User: The target is small ribosomal subunit protein bS20 from Chlamydiia: MATKKDGKKAKRPTADKRMIQNEKRRVQNKNFRSKVKTAIKAFDKAAKETNTESVQSTLSAAHALLDKAAKRGIFKLNKTRRTKSRLALRAAAIKA
The starting design is an antibody Fv: VH: DVQLQESGPGLVKPSQSLSLTCTVTGYSITSGYDWNWIRQFPGNELEWMGYISSSGSTSYNPSLKSRISITRDTSKNQFFLQLNPVTTEDTATYYCARLMDPTSEDAYWGQGTLVTVSA VL: DIKMTQSPSLMSASPGEKVTMTCSASSSDGFIYWYQQKPRSSPKPWIYLADSLASGVPARFSGSGSGTSYSLTISSMEAEDAATYYCQQDEDEAITFGAGTKLEIK

The two are predicted to dock like this:
Amino acid sequence: MATKKDGKKAKRPTADKRMIQNEKRRVQNKNFRSKVKTAIKAFDKAAKETNTESVQSTLSAAHALLDKAAKRGIFKLNKTRRTKSRLALRAAAIKA
Amino acid sequence: DVQLQESGPGLVKPSQSLSLTCTVTGYSITSGYDWNWIRQFPGNELEWMGYISSSGSTSYNPSLKSRISITRDTSKNQFFLQLNPVTTEDTATYYCARLMDPTSEDAYWGQGTLVTVSA
Amino acid sequence: DIKMTQSPSLMSASPGEKVTMTCSASSSDGFIYWYQQKPRSSPKPWIYLADSLASGVPARFSGSGSGTSYSLTISSMEAEDAATYYCQQDEDEAITFGAGTKLEIK
């Protein structure tokens, strides 16, 4: 870095491309978070209805999406593990 | 139809113990979720105090950890707050609640009970 | 040891105005929720996991944000929206509330 500013702005050919890529990634992560929330809501509905078959299928779906969210770095690993454990506890409290 | 209701004395002297009961109906406190105590000071600031989980594990606000205890009686579907010792700064409306968490969008709060700490 | 900062502490809006309030966390590791509280009532669930409306919440409400910065927006203020809004985070089995934003109707 120069000790004095030379008056030039830093110009990079990819500045606009990087802005577009950042926005695309933000939207993709938002959409993935929405999928996780939808899966958890489906589980919550199944648990409230005490529908044992739906509880197991929605639990599996939510667990899979939570694992994928952790792999993508959307959710932290510890939050994912805690959330999965809480879902499993609710499922186990519902007798078949 | 999950309902929570606080009960206990509304007036406590400084240096004594504050004890409150939360009675839960419509859901077993061992079936899931964390069961919280929250207080609201004059001026409306909310402070989370702690919870007891469906498995009986507790977590406390570090600012209260030396003075707080949360326990439960699963046969009565109740959980309890003890805060000892109290000062006038502990005057607040005390709520018990099941808060939103990553597993459910639902939340249920009791109506609140005012506790005044005064000599 | 998470701190939640809500801004502004007090605001007013006329019917039909767009309202935006913010919630900043000192850490990015928690889940974020919003509650609405009216006088003489307990807080109610309002926004779930930063951006999903709780049941019964009017569509004019929205939530957004990630990391340490979150907002609640009302696209068109209505008189019934006058309330105090609290953000809440859970992280590491600890829970923190913001100090609240009181929203008044002009």
How does it sit?

Model: It lies against a largely helical face rich in lysine and arginine. Numbering is sequential along each chain; binder residues carry VH or VL, and all others are the target's. VH D34 forms salt bridges with R82 and R86, VH D101 with R86, VH D106 with K48 and VL D51 with K37. VH Y33 rests on R90, and VL F31 on F75 and K79. All structures and outcomes here are computed, with each effect drawn from a predicted interface rather than a measurement.

User: If we make VL D29E+G30K, do we lose affinity?

Model: No, predicted affinity is about the same. VL D29 has a salt bridge with K76 and a backbone hydrogen bond to K79, whereas the glutamate pairs with R33. The new lysine sits near the like-charged K76. Gains and losses may cancel, and the starting design remains the current lead.

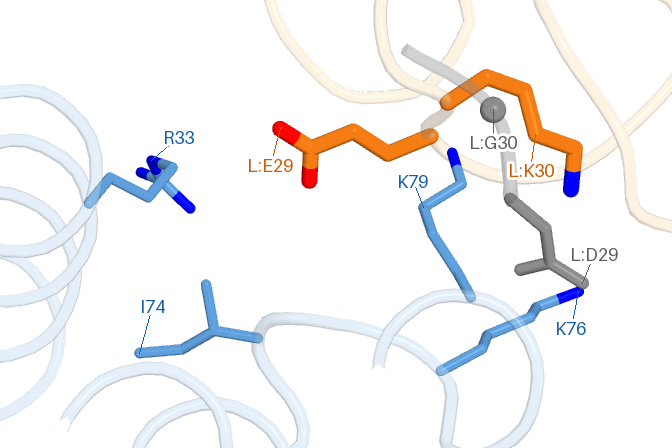
VL D29E+G30K near target R33, K76 and K79, with old side chains gray, new ones orange and target residues blue. Here and below, any dashes link polar atoms that lie close in one sampled model; the text goes by what most predictions agree on, which may be fewer bonds.

User: Is binding impaired by VH D34E + VL G30Q?

Model: Not at all; predicted binding is enhanced. VH E34 keeps both arginine salt bridges, and VL Q30 only grazes K79, as the glycine does. Elsewhere a few contacts fade, but VL D90 gains a salt bridge with R86 and VL E91 with K79. That added charge pairing may explain it, though neither swap can be credited alone. Both enter the current lead.

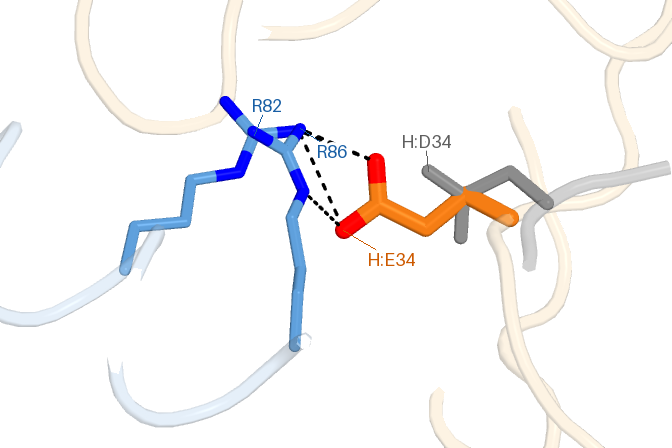
VH D34E with target R82 and R86.

User: In your view, is VL D92E a gain or a loss for binding?

Model: Seemingly a gain, by the prediction. The aspartate only brushes N78, K79 and R82, while the glutamate makes a backbone hydrogen bond with R82. The longer acid may seat this CDR-L3 loop better. The swap is carried forward.

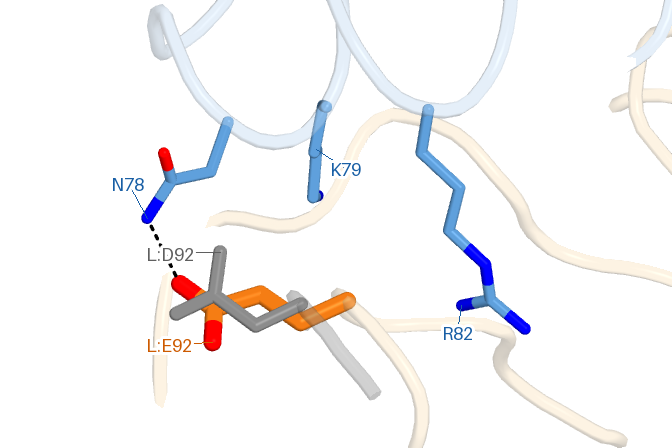
VL D92E with target N78, K79 and R82.

User: If we shorten its neighbor with VL E91D, do we lose affinity?

Model: Yes, predicted affinity falls. Both acids lie against K79, and the aspartate even adds a backbone hydrogen bond with R82, although VL L49 loses one with K37. These contacts don't clearly explain the drop. VL E91 stays.

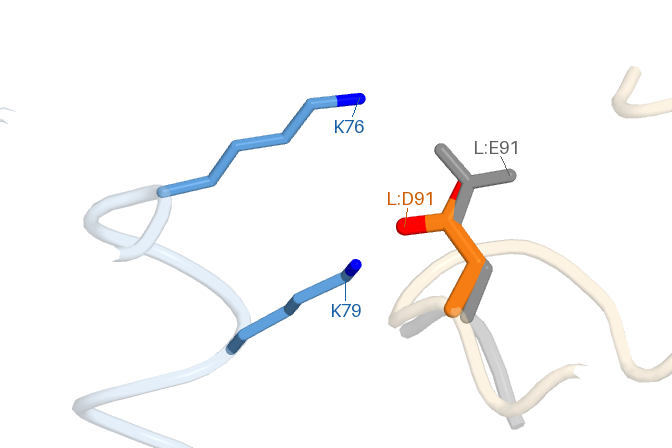
VL E91D with target K76 and K79.

User: Is binding impaired by VL E92N?

Model: Yes, severely impaired in the prediction. The backbone hydrogen bond with R82 disappears, leaving the asparagine just skimming N78. The bonds from VH Y51 to R82 and VL L49 to K37 also go. A shorter, neutral side chain probably suits this positive patch poorly, so we keep the glutamate.

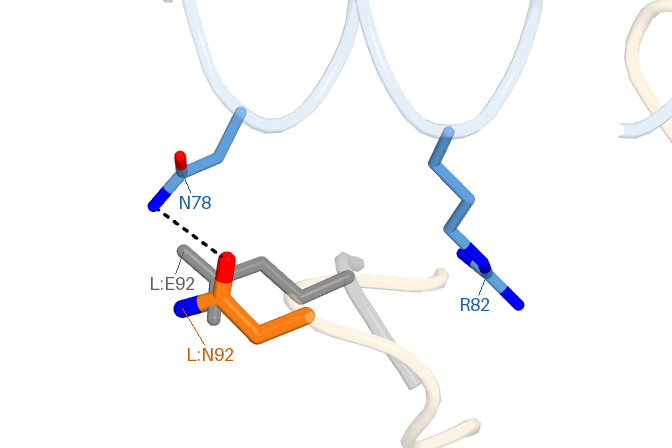
VL E92N with target N78 and R82.

User: Is VH E34P a gain or a loss?

Model: Seemingly a large loss in modelled binding. Proline touches R86 but cannot replace the salt bridges with R82 and R86, and its rigid ring may also strain CDR-H1. The current lead is unchanged.

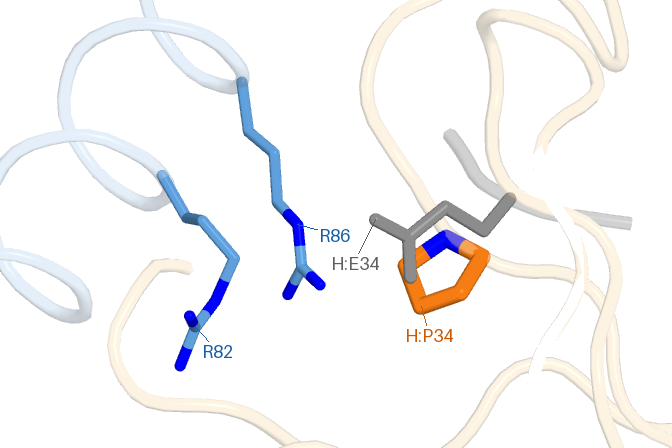
VH E34P with target R82 and R86.

User: If we make VH D106N, do we lose affinity?

Model: Yes, predicted affinity falls sharply. The aspartate pairs with K48 while sitting close to the like-charged D44; the asparagine has no stable target contact. Since the two are similar in size, the salt bridge appears to be worth more than the repulsion costs. VH D106 stays.

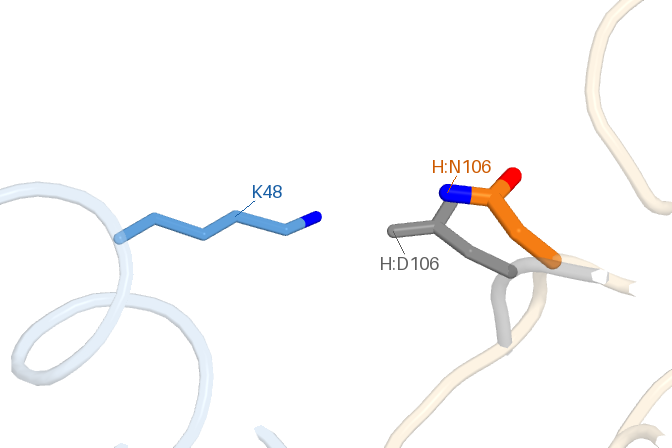
VH D106N with target K48.

User: Is binding impaired by VL Y48E+D90W?

Model: No, predicted binding is roughly preserved. The framework residue VL Y48 hardly meets I40 and K41, while its replacement forms a salt bridge with K37. VL W90 gives up salt bridges with R82 and R86, but lies against K79 and R82 and makes a backbone hydrogen bond with K79. The changes may offset each other, and neither swap is adopted.

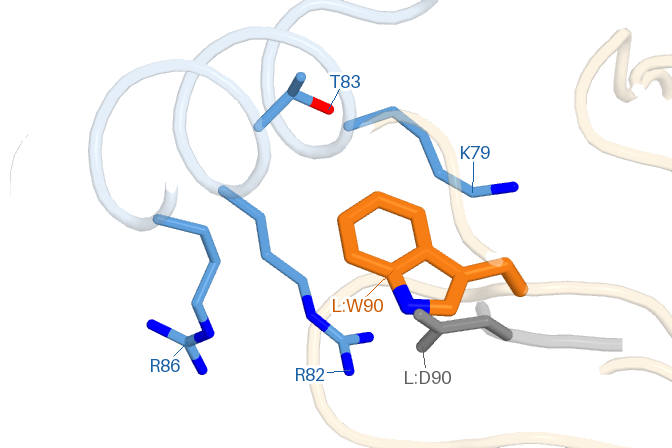
VL D90W with target K79, R82, T83 and R86.

User: Would you call VH P102Q a gain or a loss?

Model: Seemingly a computed gain. In the current lead, this CDR-H3 proline makes only glancing contact with I40, T83 and R86. Glutamine settles against I40 and T83 and hydrogen-bonds to T83. Its length and polar tip seem to suit this uncharged spot, and it joins the current lead.

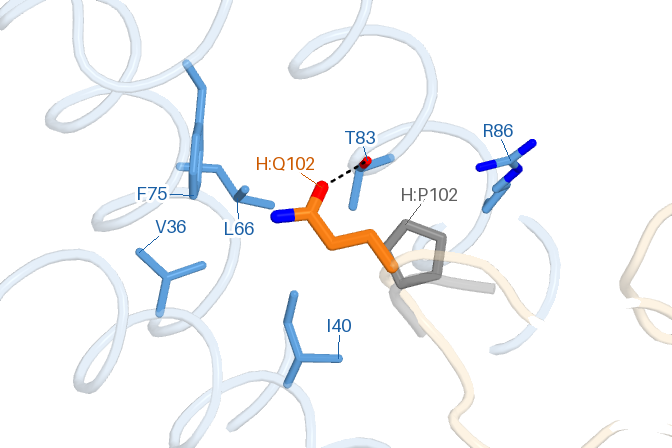
VH P102Q among target residues including I40, T83 and R86.

User: If we make VL E91D on this new background, do we lose affinity?

Model: Yes, predicted affinity falls again. The glutamate here only grazes K76, K79 and R82. The aspartate gains a backbone hydrogen bond with R82, but VL F31 slips off K79 and VH E105 approaches the like-charged D44. The cost may be indirect. We retain VL E91.

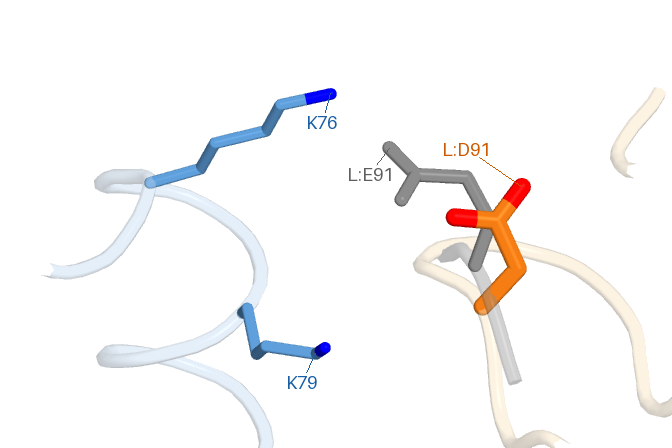
VL E91D with target K76 and K79.

User: Is binding impaired by reverting with VL E92D?

Model: Yes, it is predicted to be impaired. The backbone hydrogen bond with R82 gives way to faint contact with N78, K79 and R82. The charge is unchanged, which suggests that length matters here. The swap is dropped.

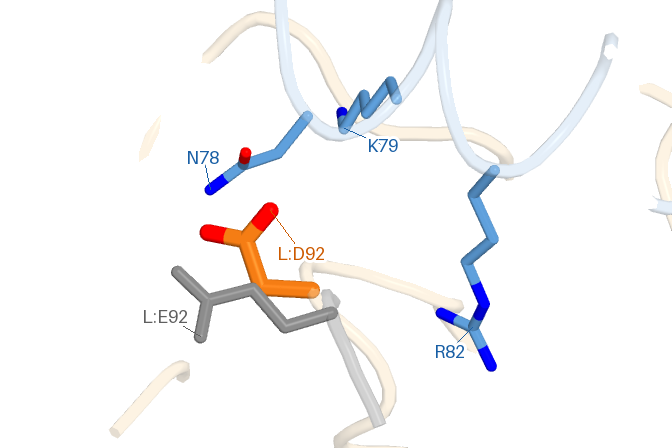
VL E92D with target N78, K79 and R82.

User: Is VL D90S a gain or a loss?

Model: Seemingly a loss in predicted binding. The aspartate has salt bridges with R82 and R86 and a backbone hydrogen bond with K79, while serine scarcely reaches the arginines. Unlike the earlier tryptophan, it offers little packing in return, which may be why it suffers. VL D90 stays.

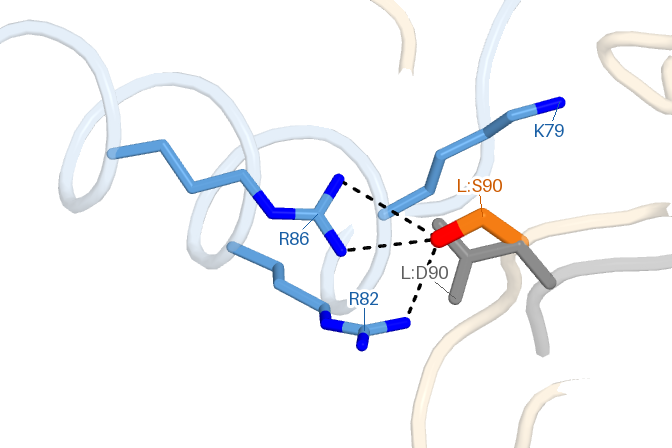
VL D90S with target K79, R82 and R86.

User: If we make VH Y33A + VL E92D, do we lose affinity?

Model: Yes, predicted affinity falls steeply. Alanine loses the tyrosine's packing and hydrogen bond with R90. VL D92 trades the R82 bond for a salt bridge with K76, and VL D90 loses its pairing with R86. VL E92D alone costs less in its own round, so removing the tyrosine probably adds to the damage. Neither swap is kept.

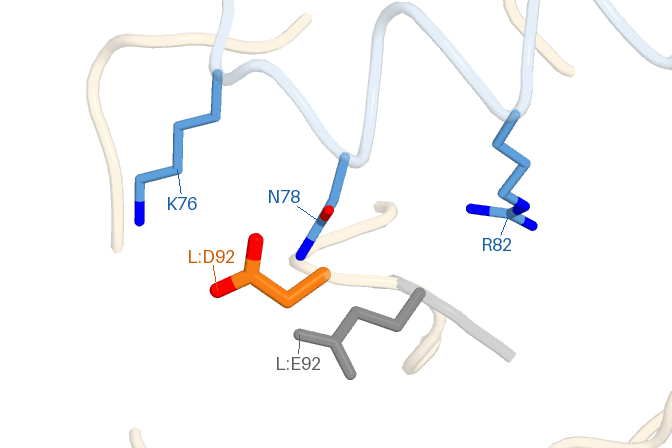
VL E92D with target K76, N78 and R82.

User: Is binding impaired by VH D101M?

Model: Yes, modelled binding is impaired. Methionine lies against R82, T83 and R86 but cannot form the aspartate's salt bridge with R86. The binder shifts, and VH Y33 leaves R90. The acid may help hold the whole arrangement in place, and it remains in the current lead.

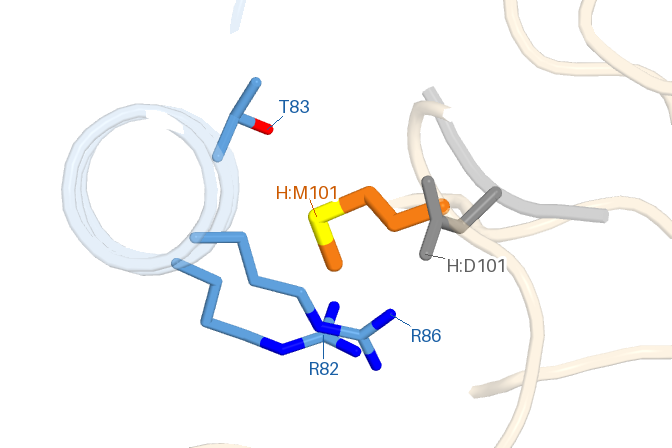
VH D101M with target R82, T83 and R86.

User: In your view, is VH Y51H a gain or a loss?

Model: Seemingly a gain in predicted binding. The tyrosine hydrogen-bonds to R82, whereas histidine makes no lasting target contact. VH D106 is also no longer close to D44, which might ease repulsion, but the contacts leave the gain largely unexplained. The swap is carried forward.

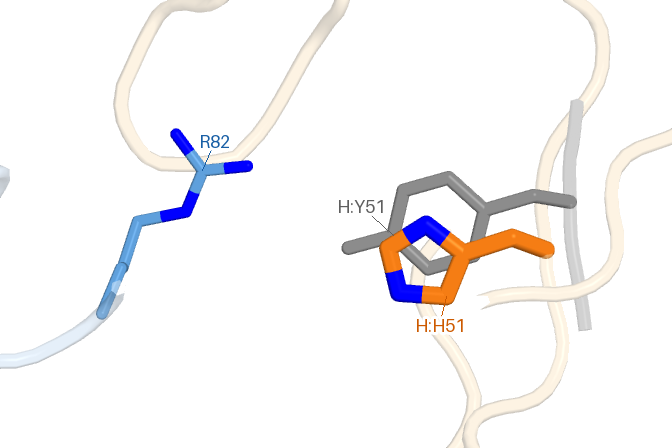
VH Y51H with target R82.

User: Which design comes out best overall?

Model: The one carrying VH D34E+Y51H+P102Q and VL G30Q+D92E. It is predicted to bind far better than the start, with a confidently modelled interface.
Its sequence is: VH: DVQLQESGPGLVKPSQSLSLTCTVTGYSITSGYEWNWIRQFPGNELEWMGHISSSGSTSYNPSLKSRISITRDTSKNQFFLQLNPVTTEDTATYYCARLMDQTSEDAYWGQGTLVTVSA VL: DIKMTQSPSLMSASPGEKVTMTCSASSSDQFIYWYQQKPRSSPKPWIYLADSLASGVPARFSGSGSGTSYSLTISSMEAEDAATYYCQQDEEEAITFGAGTKLEIK

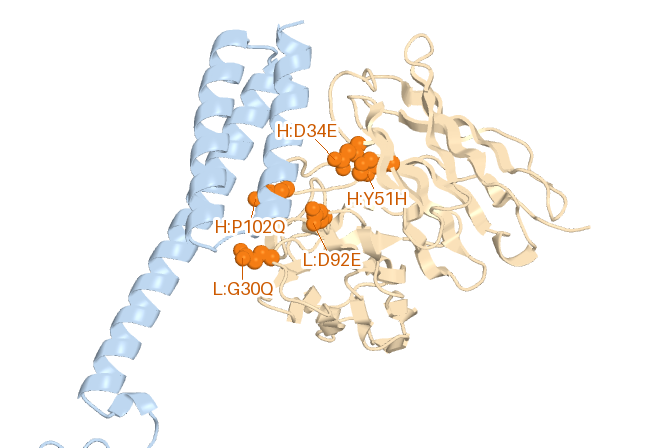
The whole final complex, with the target pale blue, the binder pale orange and side chains that differ from the start as orange spheres.

User: What does this target want from a binder?

Model: The predictions favor acids placed against its basic side chains: VH E34 and VH D101 at R86, VL D90 at R82 and R86, and VH D106 at K48. Length counts too, since glutamate beats aspartate at both VL 91 and VL 92, beside K79 and R82.

Among uncharged residues, they favor glutamine at VH 102 against I40 and T83, tyrosine at VH 33 on R90, and histidine over tyrosine at VH 51. VL F31 on F75 and K79, VH T103 on T83 and L87, and VL D51 at K37 also contribute contacts, though no swap tests them.

They disfavor shortening the CDR-L3 glutamates, stripping the VH Y33 ring, and neutralizing the interface acids; every such neutralization made alone lowers predicted binding. An extra hydrogen bond or more packing does not by itself ensure a better design.